A cysteine on a helix sits at the heart of this site, flanked by a lysine, a leucine and an arginine. The target is a polymerase beta nucleotidyltransferase domain-containing protein from Pseudomonadota, and the binder is a nanobody.

Target: MNPDVSAAHKLIRCSLPPEAAKLWLFGSRARGDARRWSDIDIAVEPLRRLPPGLLAELREMLAESSLLLDVDLVDLSAASPALRNVIKEEGIAWND

Starting nanobody: EVQLVESGGGLVQAGGSLRLSCVASGITIENHAMAWYRQPPGNERDWVATIYDDETFYADSVKGRFTVSRDNAKNTLYLQMNSLEPEDTATYYCWDHDSDIWGQGTLVTVSS

Backbone model:
Amino acid sequence: MNPDVSAAHKLIRCSLPPEAAKLWLFGSRARGDARRWSDIDIAVEPLRRLPPGLLAELREMLAESSLLLDVDLVDLSAASPALRNVIKEEGIAWND
Amino acid sequence: EVQLVESGGGLVQAGGSLRLSCVASGITIENHAMAWYRQPPGNERDWVATIYDDETFYADSVKGRFTVSRDNAKNTLYLQMNSLEPEDTATYYCWDHDSDIWGQGTLVTVSS
């Protein structure tokens, strides 16, 4: 696993504990066709109402971090039905 | 037994300062991803600050007023809270991501 993927997961989890949201890796890294420089696509599936603006704060945190790869953070509750289906079918859920 | 124990909470006047401690036992927290959360009365637990390796991150509501730090020799995480406001009133919790352990919380009450 790319170390930036593991680091991104930890940073997000520090701000979104498992009882608040389920996290999914999706996109090229979930499909297995990622290049070394591919973005990290992560979907947030809220399990309860999240504070307004939290995802914007998380995106800023990830952008300010020492991560080399860009993280695309998607709110699954606001995603199109088509994107939700793709993520649920082809995404990789973190089980923590 | 693995535990995180918060302390340092109490009653303080607006504009004041407090330093919270989170002492870990049963694990070594060096290089762990750890966070402070707070739960205002009648509300959900909100993220406050994160430390991971040498990097620190803060919620917008506390930037410039709060500082998270870690003393590896004492196996302790700290939260320095300055310029406290009544809106900072909450139970503050320490969380270690790597072990998925929460502390019991310490109450901070900021009077106007």

That cysteine is the target's C14, and the nanobody's A35, Y37, T50 and W95 gather around it. Numbering runs sequentially along each chain, not by an antibody scheme. All structures and changes in binding here are predictions, not measurements. Each trial is compared with the working design, the best so far.

## Trial 1

Problem: Would the A35P+Y52T+F57V variant lose its grip?

Solution: Yes, its predicted grip loosens greatly. A35 in CDR1 touches target C14, while in CDR2, Y52 covers target A7, K10 and L11, and F57 covers target L11, M61 and S65. The variant finds no reliable pose. Losing two rings could cost packing, but no single swap can be blamed.

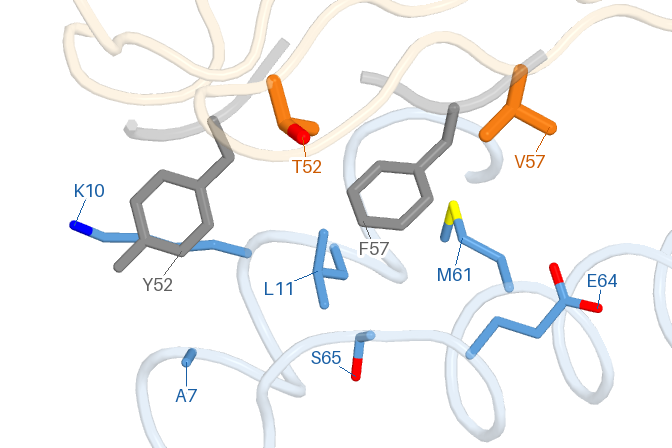
F57V and Y52T near target A7, K10, L11 and M61, with old side chains gray, new ones orange and target residues blue. In every panel, a dashed line is a polar contact in that particular model; the text goes by what most predictions agree on, which may be fewer bonds.

## Trial 2

Problem: What happens to binding when the nanobody carries H32D?

Solution: Predicted binding deteriorates. H32, in CDR1, has no lasting contact with the target, and the variant's placement is uncertain, so the contacts offer no explanation.

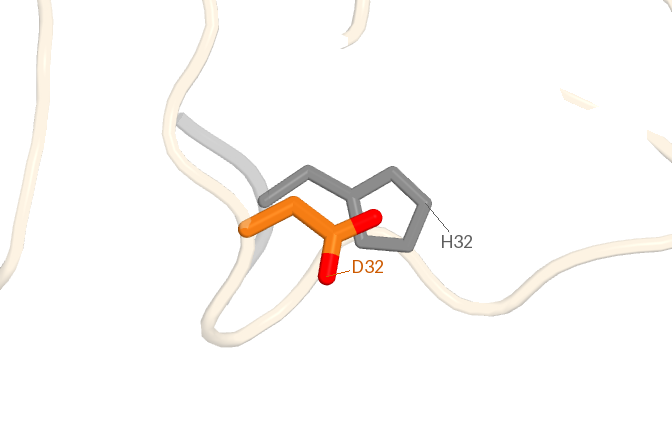
H32D, with no target residue near enough to draw.

## Trial 3

Problem: Should Y52P be avoided?

Solution: Yes, predicted binding drops sharply. No dependable pose replaces the tyrosine's packing on target A7, K10 and L11. Proline has little reach and may also distort CDR2.

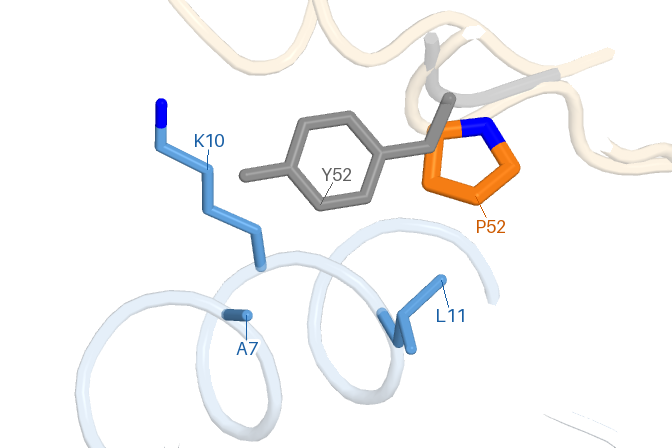
Y52P, overlaid on the earlier pose, beside target A7, K10 and L11.

## Trial 4

Problem: Would F57W weaken the hold on the target?

Solution: Yes, the modelled hold loosens. Phenylalanine lies against target L11, M61 and S65, whereas tryptophan yields no settled arrangement. Its larger ring may fit this mostly greasy patch poorly.

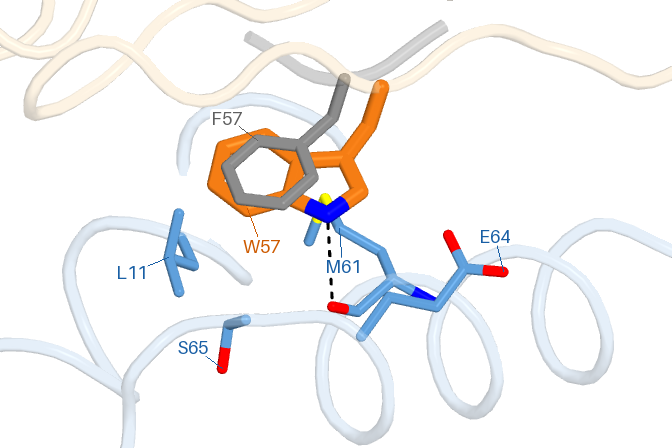
F57W near target L11, M61, E64 and S65.

## Trial 5

Problem: How does binding respond to Y52Q?

Solution: It is predicted to deteriorate badly, and the pose becomes uncertain. A polar amide is presumably a poor substitute for the ring against target A7 and L11.

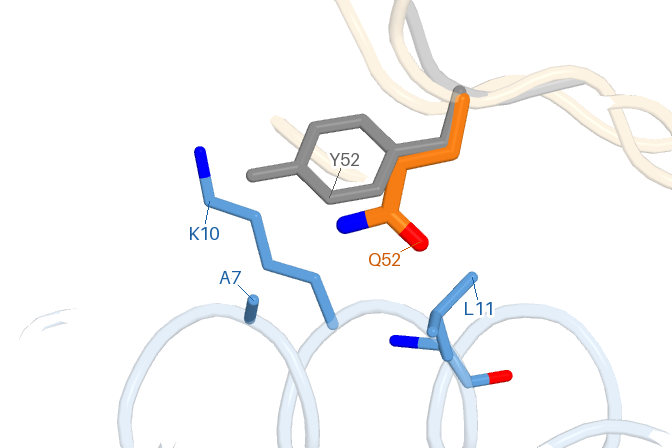
Y52Q, overlaid on the earlier pose, beside target A7, K10 and L11.

## Trial 6

Problem: Is E55F a swap to avoid?

Solution: Yes, computed binding drops. E55 in CDR2 rests on target S65 and S66, hydrogen-bonding to the side chain and backbone of the latter. Phenylalanine cannot make those bonds, which may be why no clear pose emerges.

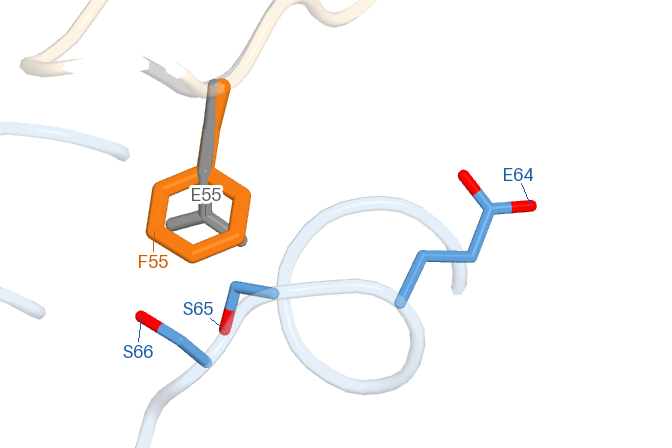
E55F, overlaid on the earlier pose, near target E64, S65 and S66.

## Trial 7

Problem: Would the A35E variant lose its grip?

Solution: Yes, the expected grip is far looser, with no trustworthy pose. Alanine sits directly against target C14, where glutamate would probably bury both extra bulk and a charge.

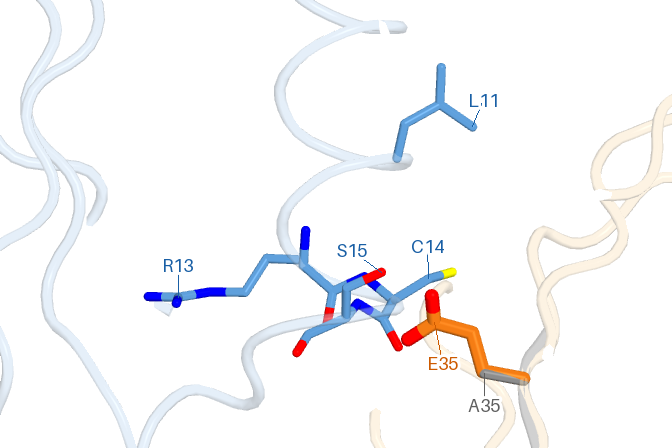
A35E, overlaid on the earlier pose, near target L11, R13, C14 and S15.

## Trial 8

Problem: What happens to binding with A59N+W95L+H97W?

Solution: Predicted binding deteriorates steeply. A59 in CDR2 only grazes target E57. In CDR3, W95 covers target R13, C14 and P18, and H97 meets target K10 and R13. The variant cannot be placed reliably; redistributing bulk in CDR3 may disrupt the fit, but the swaps cannot be judged separately.

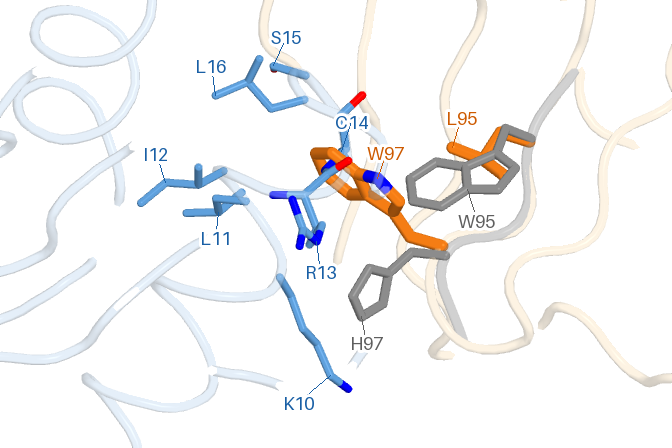
H97W and W95L, overlaid on the earlier pose, along target K10 to L16.

## Trial 9

Problem: Should D100E be avoided?

Solution: No, it boosts predicted binding and enters the working design. D100 in CDR3 has no stable contact, while the longer glutamate just brushes target D96. The nanobody's D60 gains a backbone hydrogen bond to target E57, but W95 loses packing on target R13 and C14. These mixed changes do not readily explain the gain.

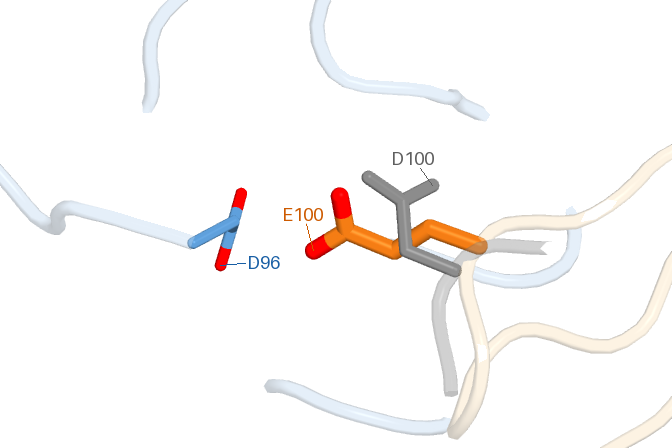
D100E near target D96.

## Trial 10

Problem: Would Y52R loosen the grip?

Solution: Yes, the predicted grip loosens severely, and no convincing pose remains. Arginine would bring positive charge near target K10 and probably covers target A7 and L11 poorly.

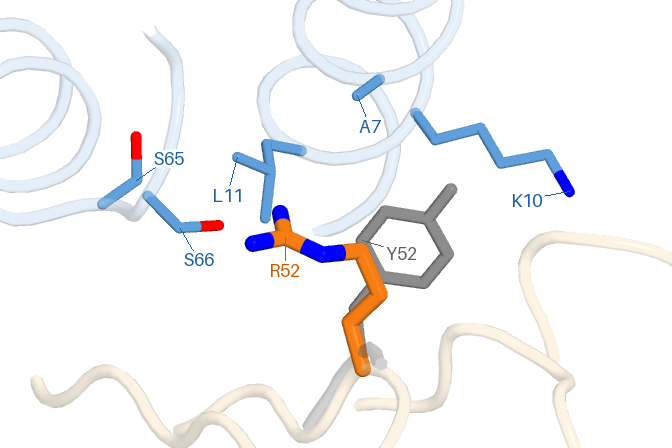
Y52R, overlaid on the earlier pose, near target A7, K10, L11, S65 and S66.

## Trial 11

Problem: What happens to binding with H97A?

Solution: Predicted binding improves greatly, and the working design keeps the swap. Histidine touches target K10 and R13; alanine touches target R13 and C14. W95 regains packing on target C14 and hydrogen-bonds to the backbone of target R13. Framework residue W47 picks up target E57, although it and Y37 lose contacts with target S15. The smaller side chain plausibly lets CDR3 settle closer to the helix.

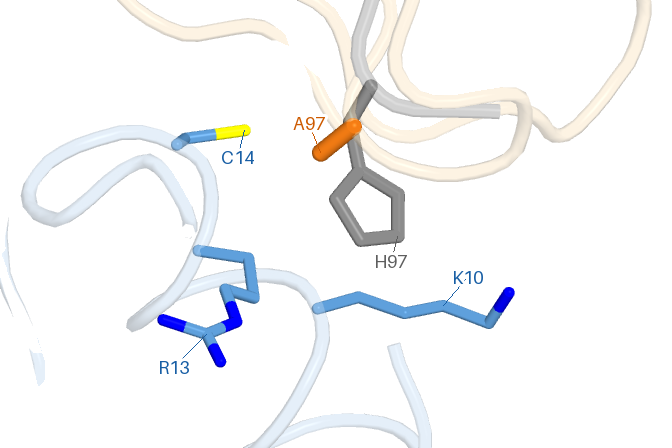
H97A beside target K10, R13 and C14.

## Trial 12

Problem: Should A33M be avoided?

Solution: Yes, modelled binding falls steeply. A33 in CDR1 lies against target K10, and methionine leaves the pose unresolved, perhaps for lack of room.

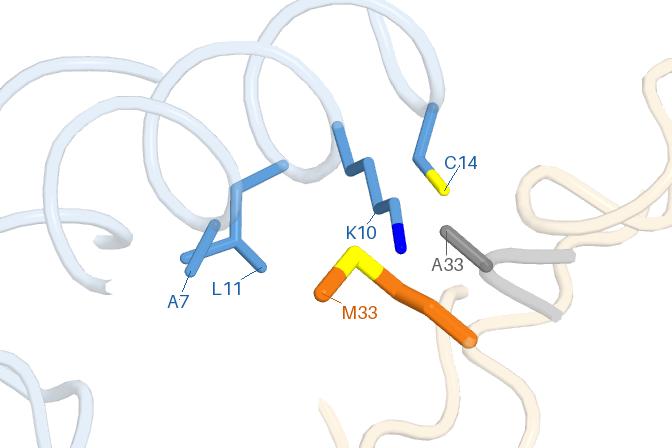
A33M near target A7, K10, L11 and C14.

## Trial 13

Problem: Would the Y52L+E55D+E100K variant lose its grip?

Solution: No, its predicted grip tightens, and all three swaps join the working design. L52 keeps nonpolar contact with target A7 and L11 but leaves target K10. D55 preserves the hydrogen bonds to target S66, and F57 gains packing on target E64.

By now E100 sits against target P18 and the like-charged D96. Lysine keeps both contacts, adds target R13 and forms a salt bridge with that aspartate. Turning repulsion into attraction is an appealing explanation, but the credit belongs to the three swaps together.

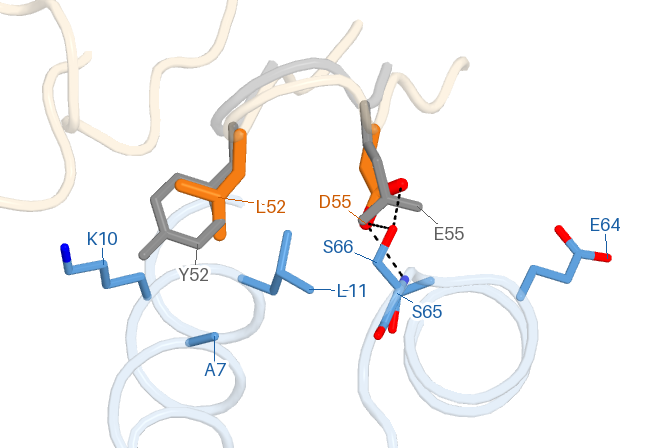
E55D and Y52L near target A7, K10, L11, S65 and S66.

## Trial 14

Problem: How does binding respond to M34K?

Solution: It is expected to deteriorate greatly. Either side chain at this CDR1 position scarcely reaches target C14. Elsewhere, despite new contacts from W47 and D60, K100 loses its salt bridge, D55 its packing on target S66, and F57 its contact with target E64. Position 34 usually points into a nanobody's core, so a charge there may disturb the fold.

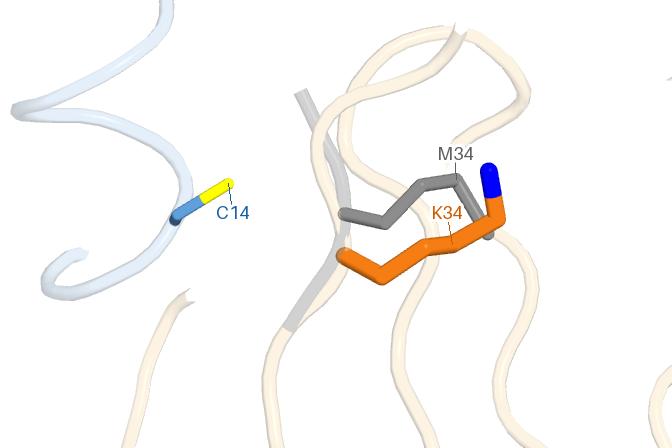
M34K near target C14.

## Trial 15

Problem: Should A33S+T50S+L52F be avoided?

Solution: Yes, predicted binding drops sharply. S33 still touches target K10, S50 in CDR2 still touches target C14, and F52 adds target S65 to the leucine's contacts. W47 gains target S15. The nanobody's D53 gains a hydrogen bond to target S66, but D55 loses a hydrogen bond and its packing there, and F57 loses target E64. CDR2 may have shifted, though no swap is isolated as the cause.

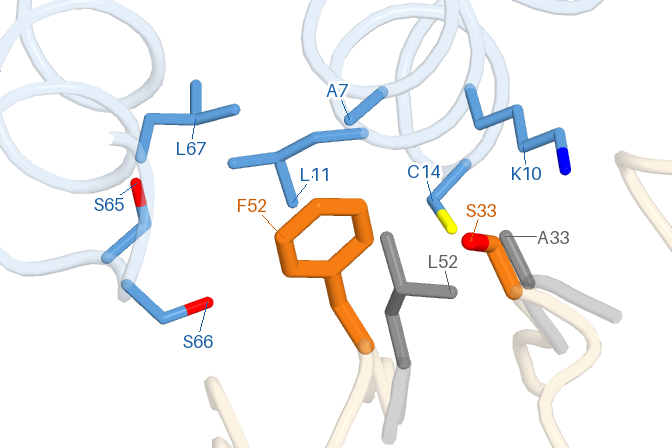
L52F and A33S near target A7, K10, L11, C14 and S65.

## Trial 16

Problem: Would the F57R variant lose its grip?

Solution: Yes, the computed grip loosens greatly. F57 packs against target M61, E64 and S65, while arginine gives no credible pose. Despite the nearby glutamate, this spot seems to prefer a nonpolar ring of phenylalanine's size.

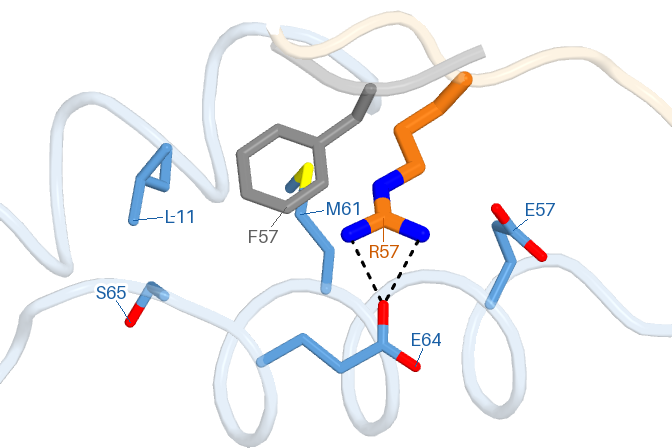
F57R near target L11, E57, M61, E64 and S65.

## What the target wants

The best design comes from trial 13 and carries Y52L+E55D+H97A+D100K. It is predicted to bind far better than the start, with a confidently modelled interface.

Final nanobody: EVQLVESGGGLVQAGGSLRLSCVASGITIENHAMAWYRQPPGNERDWVATILDDDTFYADSVKGRFTVSRDNAKNTLYLQMNSLEPEDTATYYCWDADSKIWGQGTLVTVSS

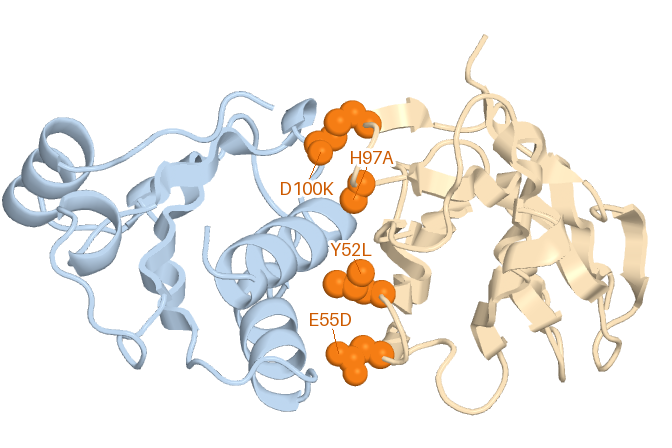
The final complex, target pale blue and nanobody pale orange, with side chains that differ from the start as orange spheres.

Along the helix bearing target K10, R13 and C14, the predictions favor small side chains at nanobody positions 33, 35 and 97, with the clearest evidence for A97. T50 and W95 also pack on the cysteine, while Y37 and W95 hydrogen-bond to the target's backbone.

Around this center, they favor leucine or tyrosine at 52 against target A7 and L11, phenylalanine at 57 against target M61, and an acidic residue at 55 to hydrogen-bond with target S66. D98 pairs with target K10 and K100 with target D96, though L52, D55 and K100 are supported only as a group.

The predictions argue against bulk at 33, charge at 32, 34 or 35, proline, glutamine or arginine at 52, phenylalanine at 55, and tryptophan or arginine at 57.